# An antibody Fv against a mycobacterial sigma-70 region 4 domain protein

The target was an RNA polymerase sigma factor 70 region 4 type 2 domain-containing protein from Mycobacteriaceae.

Target: MVPSGGADQVKGALTQLSGRYRAMIYRSYYLGWTTAQIAADLGIDDDTVKGELHDALCALRAGLRSGAAQA

Starting heavy (HC) and light (LC) variable domains, each numbered sequentially: VH: EVQLVESGGGLVQPGGSLRLSCAASGFTFSKYNMNWVRQAPGKGLEWVGFIRNKDFRGTTEYSTSVKGRFTISRDNSKNTLYLQMNSLRAEDTAVYYCARGEARGRIVFWGQGTLVTVSS VL: DIQMTQSPSSLSASVGDRVTITCRASSSVEFLHWYQQKPGKAPKLLIYDASTLQSGVPSRFSGSGSGTDYTLTISSLQPEDFATYYCQQANIFSSTFGQGTKLEIK

Predicted complex (target, then binder):
Amino acid sequence: MVPSGGADQVKGALTQLSGRYRAMIYRSYYLGWTTAQIAADLGIDDDTVKGELHDALCALRAGLRSGAAQA
Amino acid sequence: EVQLVESGGGLVQPGGSLRLSCAASGFTFSKYNMNWVRQAPGKGLEWVGFIRNKDFRGTTEYSTSVKGRFTISRDNSKNTLYLQMNSLRAEDTAVYYCARGEARGRIVFWGQGTLVTVSS
Amino acid sequence: DIQMTQSPSSLSASVGDRVTITCRASSSVEFLHWYQQKPGKAPKLLIYDASTLQSGVPSRFSGSGSGTDYTLTISSLQPEDFATYYCQQANIFSSTFGQGTKLEIK
């Protein structure tokens, strides 16, 4: 089955992220949490979450391209 | 109270440029993704693009209809969103709305819009 | 580039009618939201995540669907419901609105 280019591709890219990056993206975008809430929930400091959310997004975008190509 | 006020609309010739501004108040601006949405007279809504909040380093995404011609930026110290429009075409004629992004891409708060007319 | 096609493009109905508007996506969408817009005003969010009613929206509005096919239903049309309705797909990278459905009296 050819990926639809939408939800399936995004989901595929999410599964390829590290668990930490996936947890940050999920809590931020999907749940709408602040960085402080994410930090408390994951047991890491707020500055680490702030420093890594962009990196997690970049990794997700890269995985999205790879997932589309591998379909 | 959340308020979004667009400005900078006007008449411009095809091929010209125009910069829109959106003044935000009543919330911590840097924490929110911000959207531009346009609506041609008598037509439907069209998503133009958005700029992400500070946590995502203000990265941007655009619809294919404007990519390469329009640039979204923000100044978090001035609580202001911008839309730089270059190489304008007649089909860019629309009311341009500034809109605050919520989780999962919901949009609850909209400005009143500013009209851009691209005409010879 | 996910395309969103609404049906019908317009319809006429009477107060008290049950109205159904559909939204079809060119590919599976992650999140689907519905908006109401009256002339000269900004859109108002009605339903988010396909079926969750936004705060302050009357319970006569409901939404359903998944994947590529979504439906907005107004169970008993009121005079204030005559407006244009839009669906919106969203994911972390993009958003797209449908072309709109204009709901007119009679």

All structures and effects described here were computed, and none was confirmed experimentally.

## HC T59M

With HC T59M applied, predicted binding was reduced. HC Thr59 had only grazed target His54 and Leu57, and the mutant could not be placed reliably, leaving the cause unclear.

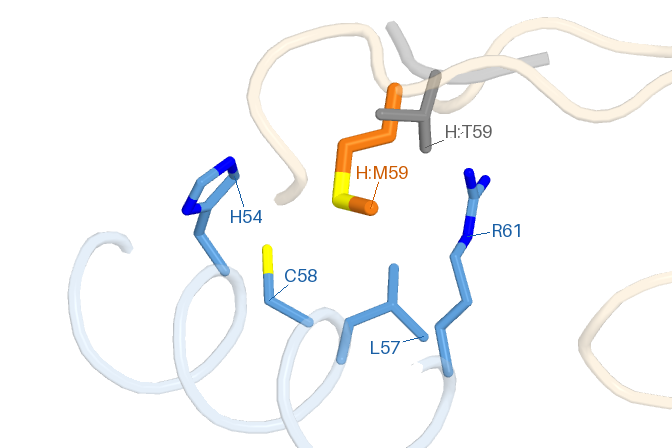
HC T59M near target His54, Leu57, Cys58 and Arg61, with the old side chain gray, the new one orange and target residues blue. In every panel, a dashed line is a polar contact in that particular model; the text counts only contacts that most of the models share.

## LC F93E

In silico, LC F93E lowered affinity sharply. LC Phe93, in CDR-L3, had lain against target Leu57, Leu60, Arg61 and Leu64, and no convincing complex formed with glutamate. Burying a carboxylate among three leucines was probably too costly, even with an arginine nearby.

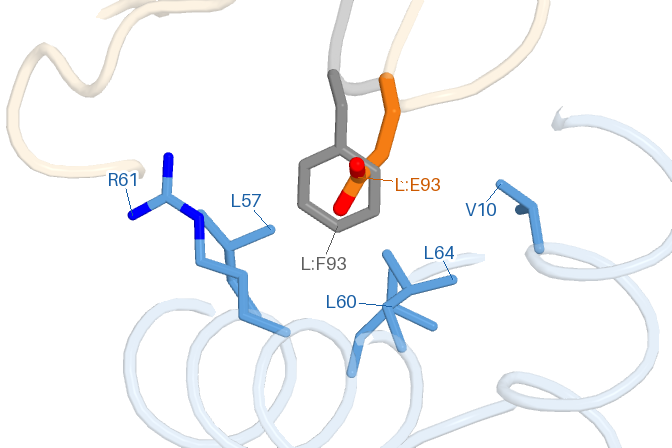
LC F93E with target Leu57, Leu60, Arg61 and Leu64.

## HC R52F

For HC R52F, modelled binding was higher, and this mutant became the parent. Both side chains at this CDR-H2 position packed against target Leu57, but arginine had also put a positive charge near target Arg61. Phenylalanine presumably kept the nonpolar contact without the repulsion. Nearby, HC Thr59 gained a hydrogen bond to target His54 and packing against Leu57.

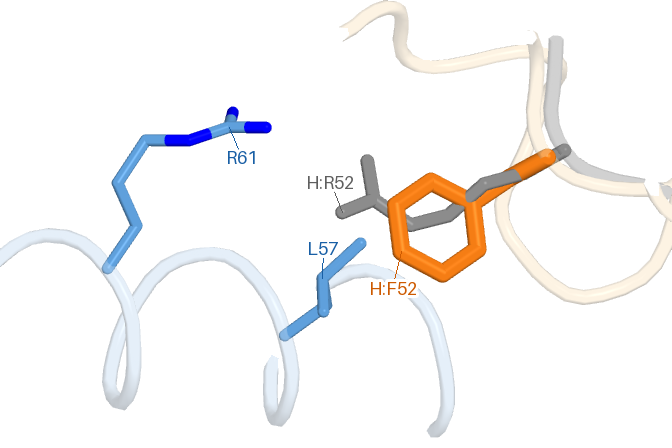
HC R52F beside target Leu57 and Arg61.

## LC F93M

LC F93M was a strongly affinity-reducing mutation in the prediction, and its binding mode was uncertain. Hydrophobicity alone seemed insufficient here: flexible methionine probably could not cover the target's leucine patch as the flat, rigid ring had.

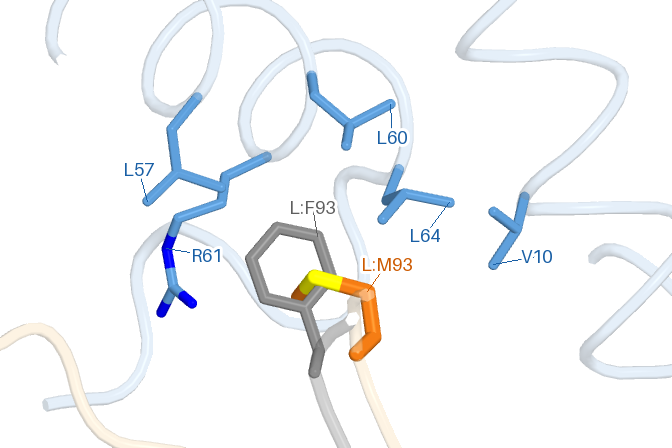
LC F93M with target Leu57, Leu60, Arg61 and Leu64.

## HC T59M on the R52F parent

With HC T59M applied to this parent, computed binding was reduced. Methionine reached target Leu57, Cys58 and Arg61, and the HC Thr60 backbone gained a hydrogen bond to that arginine. However, the hydrogen bonds from HC Thr59 to target His54 and from HC Arg57 to the target Gly51 backbone disappeared. In this setting, the extra packing apparently did not repay those losses.

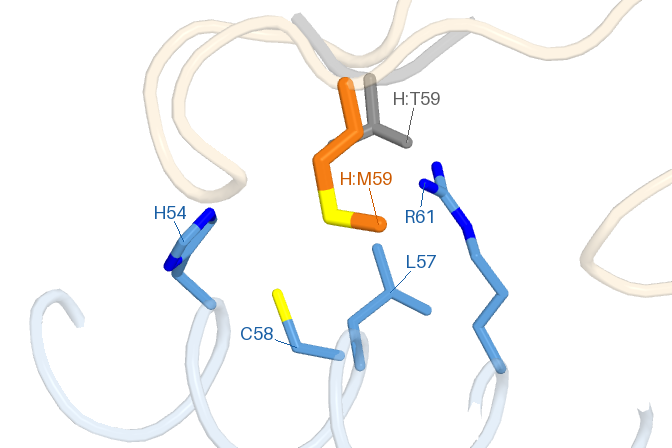
HC T59M among target His54, Leu57, Cys58 and Arg61.

## HC F52L/R104N and LC S28M

In silico, HC F52L/R104N with LC S28M lowered affinity greatly and gave no dependable pose. In the parent, HC Phe52 had covered target Leu57, HC Arg104 had packed against target Tyr30 and hydrogen-bonded to its backbone, and LC Ser28 had made a main-chain hydrogen bond with target Ala7. Both HC side chains became shorter, but no single mutation could be blamed.

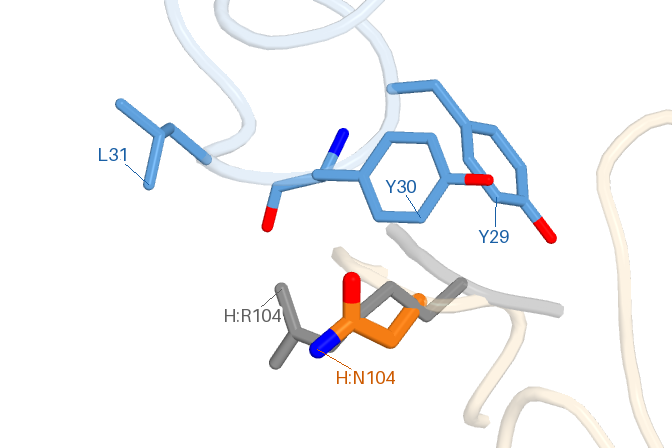
HC R104N near target Tyr29, Tyr30 and Leu31.

## HC N33W

For HC N33W, predicted binding was essentially steady, so the parent stayed. Asparagine at this CDR-H1 position had made no persistent contact, whereas the indole reached target Tyr29. That gain may have been cancelled as HC Asp55 left target Thr35 and HC Phe56 left target Ile25 and Ser28.

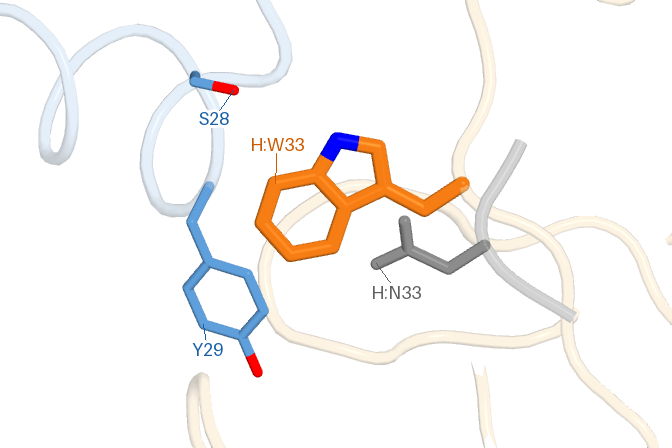
HC N33W beside target Ser28 and Tyr29.

## HC F52I and LC N91Y/I92F

HC F52I with LC N91Y/I92F was modelled as a strongly affinity-reducing combination, with no trustworthy complex. LC Asn91 had touched target Val10 and hydrogen-bonded through its backbone to Tyr29, while LC Ile92 had nestled against target Tyr29, Leu57 and Leu60. Two added rings may have crowded this spot, although the loss of the HC Phe52 ring over target Leu57 could also have mattered.

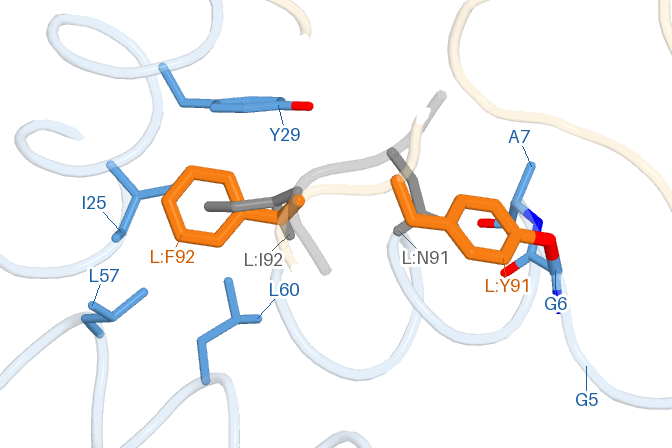
LC N91Y/I92F with target Ala7, Ile25, Tyr29, Leu57 and Leu60.

## LC S27Y

With LC S27Y applied, predicted binding was roughly maintained, and the mutation was not kept. Serine had merely brushed target Gly6, while tyrosine lay against target Val2 and Pro3. Packing on this probably mobile N-terminal end seemed to be worth little.

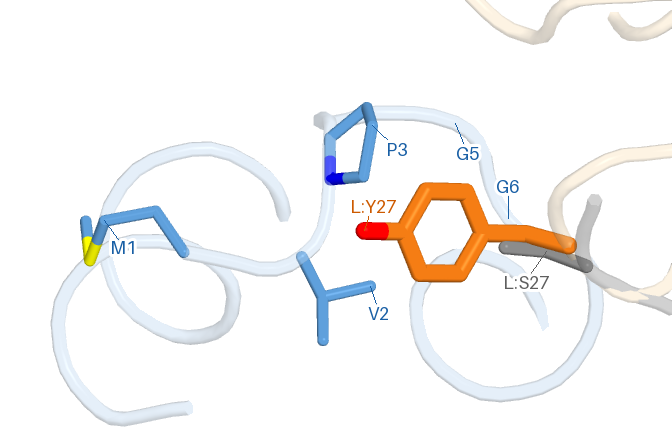
LC S27Y near target Val2, Pro3 and Gly6.

## HC N33W/T59M and LC N91S

In silico, HC N33W/T59M with LC N91S raised affinity, making this the new parent. HC Trp33 packed against target Tyr29 and Leu57, and HC Met59 again traded the hydrogen bond to target His54 for contact with Leu57, Cys58 and Arg61. LC Ser91 gave up target Val10 but kept the backbone hydrogen bond to Tyr29. The backbones of HC Gly105 and Thr60 gained hydrogen bonds to target Tyr29 and Arg61, respectively.

Neither HC mutation had helped alone, and LC N91S was never tested separately, so the credit belonged to the combination.

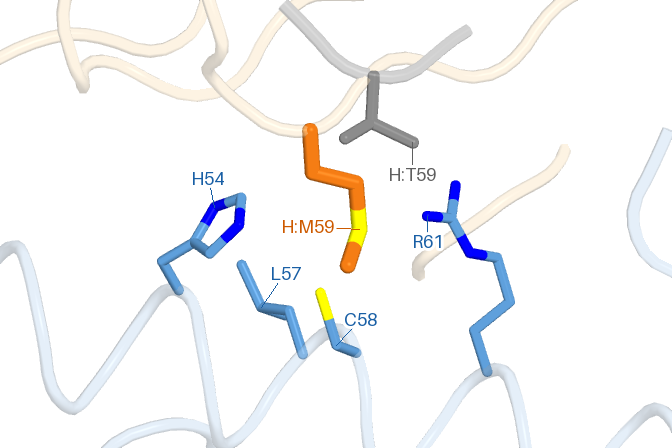
HC T59M with target His54, Leu57, Cys58 and Arg61.

## LC E30Y

For LC E30Y, computed binding was much lower. Like glutamate, the new tyrosine touched target Ala7 and Tyr30 and hydrogen-bonded to the latter, but it exchanged target Val10 for Lys11. The bond from HC Gly105 to target Tyr29 was also lost. These modest shifts did not fully explain the drop; losing a negative charge near target Lys11 may have contributed.

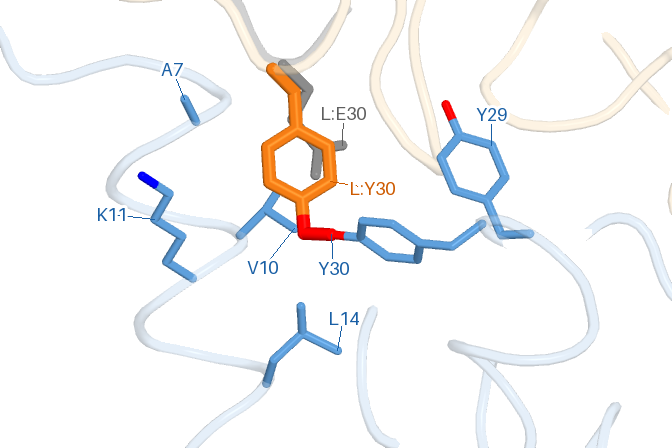
LC E30Y with target Ala7, Val10, Lys11 and Tyr30.

## HC N53D/G58R and LC F93V

HC N53D/G58R with LC F93V was predicted to be a strongly affinity-reducing combination. The two HC positions had hardly touched the target, and neither new charge found a stable partner. LC Val93 retained only target Leu64, losing Val2, Leu57, Leu60 and Arg61. That fitted the earlier results at LC 93, although the HC mutations may have shared the blame.

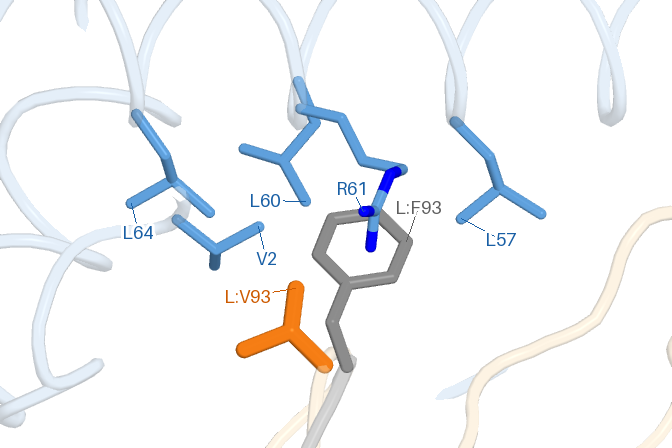
LC F93V with target Val2, Leu57, Leu60, Arg61 and Leu64.

## HC F52Y/F56L/M59T

With HC F52Y/F56L/M59T applied, modelled binding was reduced. HC Tyr52 kept target Leu57 but lost the phenylalanine's contacts with Leu53 and His54. HC Thr59 only skimmed target His54 and Arg61, and HC 56 made no lasting contact before or after. Thinner packing along this target helix was a plausible cause, though the mutations were not separated.

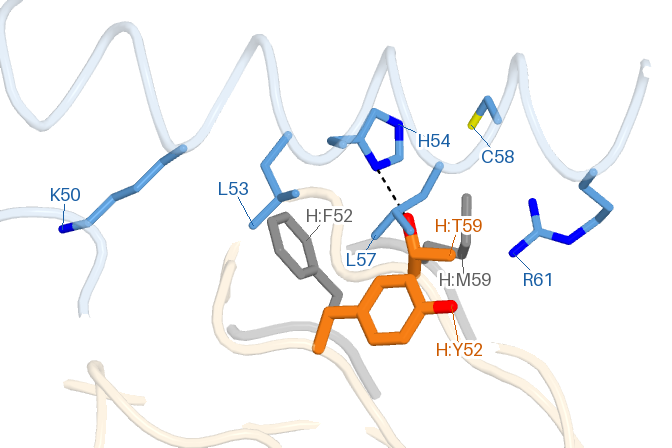
HC F52Y/M59T along target Leu53, His54, Leu57, Cys58 and Arg61.

## HC W33L

In silico, HC W33L left affinity about unchanged, and tryptophan was retained. Leucine lost the contacts with target Tyr29 and Leu57, but HC Asp55 returned to target Thr35 and HC Phe56 settled on target Leu53 and Leu57. The indole and the CDR-H2 tip appeared to offer alternative contacts of similar value.

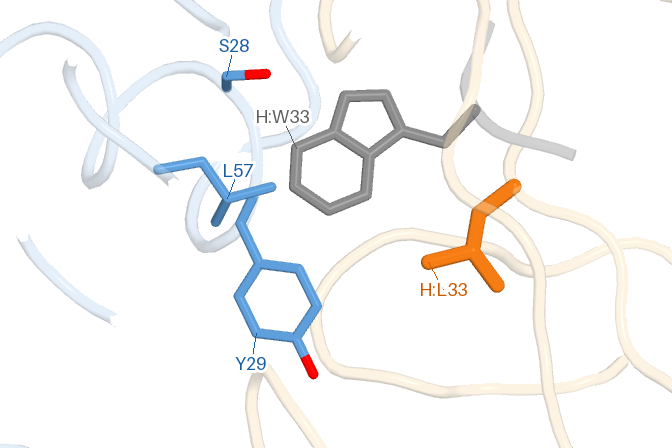
HC W33L near target Ser28, Tyr29 and Leu57.

## HC S30V

For HC S30V, predicted binding was more or less steady, and the parent stood. Valine turned a glancing approach to target Lys50 into packing, but a small contact with a flexible, peripheral lysine probably offered little.

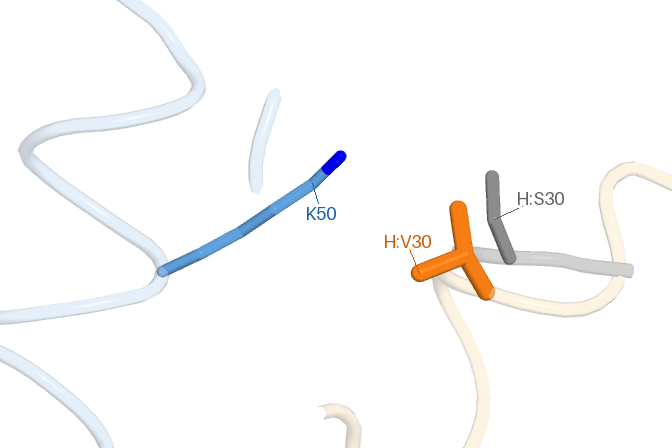
HC S30V beside target Lys50.

## LC I92T

LC I92T was a strongly affinity-reducing mutation in the model, which found no reliable pose. Isoleucine had bridged target Tyr29, Leu57 and Leu60. Threonine is also β-branched, but it is shorter and presumably put a hydroxyl where the target offered a nonpolar surface.

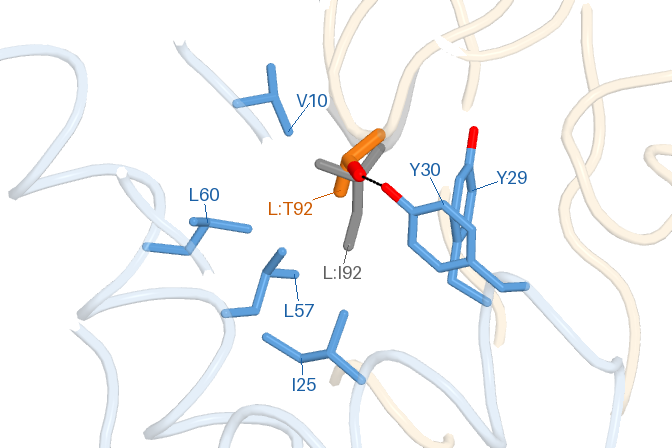
LC I92T with target Tyr29, Leu57 and Leu60.

## HC N53L

With HC N53L applied, predicted binding was enhanced, and this mutant became the parent. Leucine, like asparagine, only grazed target Thr35 and Lys50, and no new contact appeared to explain the gain. An indirect effect on the shape of CDR-H2 was one possibility.

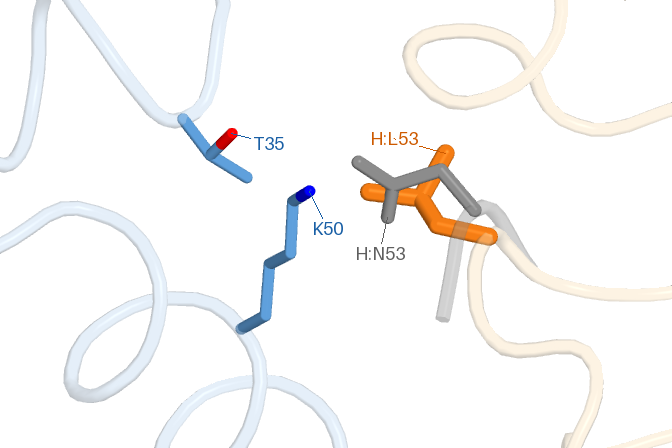
HC N53L near target Thr35 and Lys50.

## HC G58D/R104F and LC I92T

In silico, HC G58D/R104F with LC I92T lowered affinity severely and left the pose unresolved. HC Gly58 had scarcely touched target His54, whereas HC Arg104 had hydrogen-bonded to the target backbone at Tyr29 and Tyr30, using a side-chain donor that phenylalanine lacks. LC I92T had been very damaging alone, so little could be concluded about the HC mutations.

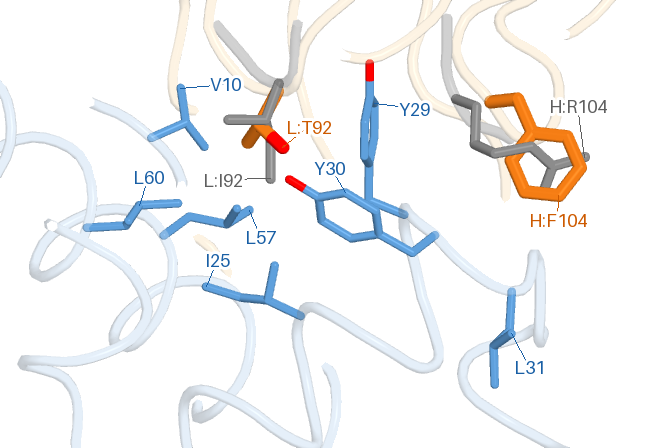
LC I92T and HC R104F, laid onto the parent's pose, with target Tyr29, Tyr30, Leu57 and Leu60.

## The final design

The best design carried HC N33W/R52F/N53L/T59M and LC N91S. Its interface was confidently modelled, and it was predicted to bind far better than the starting Fv.

Final sequences: VH: EVQLVESGGGLVQPGGSLRLSCAASGFTFSKYWMNWVRQAPGKGLEWVGFIFLKDFRGMTEYSTSVKGRFTISRDNSKNTLYLQMNSLRAEDTAVYYCARGEARGRIVFWGQGTLVTVSS VL: DIQMTQSPSSLSASVGDRVTITCRASSSVEFLHWYQQKPGKAPKLLIYDASTLQSGVPSRFSGSGSGTDYTLTISSLQPEDFATYYCQQASIFSSTFGQGTKLEIK

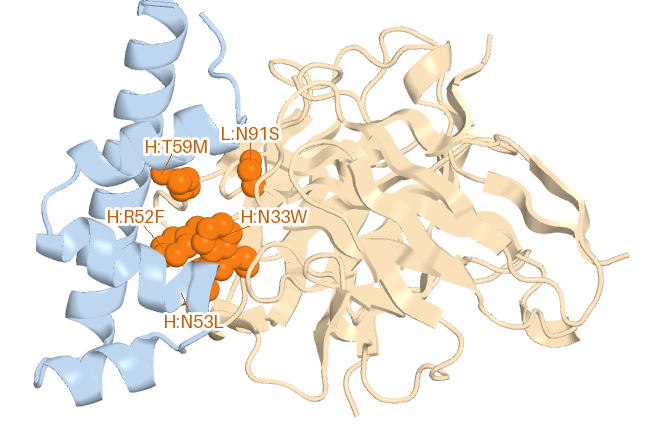
The whole final complex, with the target pale blue, the binder pale orange and the side chains that differ from the start as orange spheres.

## What this target wants

The predictions favored nonpolar cover over target Leu57, Leu60 and Leu64, supplied by phenylalanine at LC 93, isoleucine at LC 92 and phenylalanine at HC 52. Methionine at HC 59 extended that cover but featured in a gain only alongside HC N33W and LC N91S. HC 33 accepted either tryptophan or leucine, and leucine was preferred to asparagine at HC 53 for unclear reasons.

Around target Tyr29 and Tyr30, the favored arrangement combined packing with hydrogen bonds, involving LC Glu30, LC Ser91, HC Arg104 and HC Gly105. HC Arg104 was never replaced alone, so its importance remained an inference. Target Arg61 and Arg65 suited an acidic partner, and both formed salt bridges with HC Glu61.

The predictions argued against a positive charge at HC 52, a smaller or polar side chain at LC 92 or 93, and tyrosine at LC 30. Extra contacts at the rim, with the target's N-terminus or Lys50, brought no clear benefit.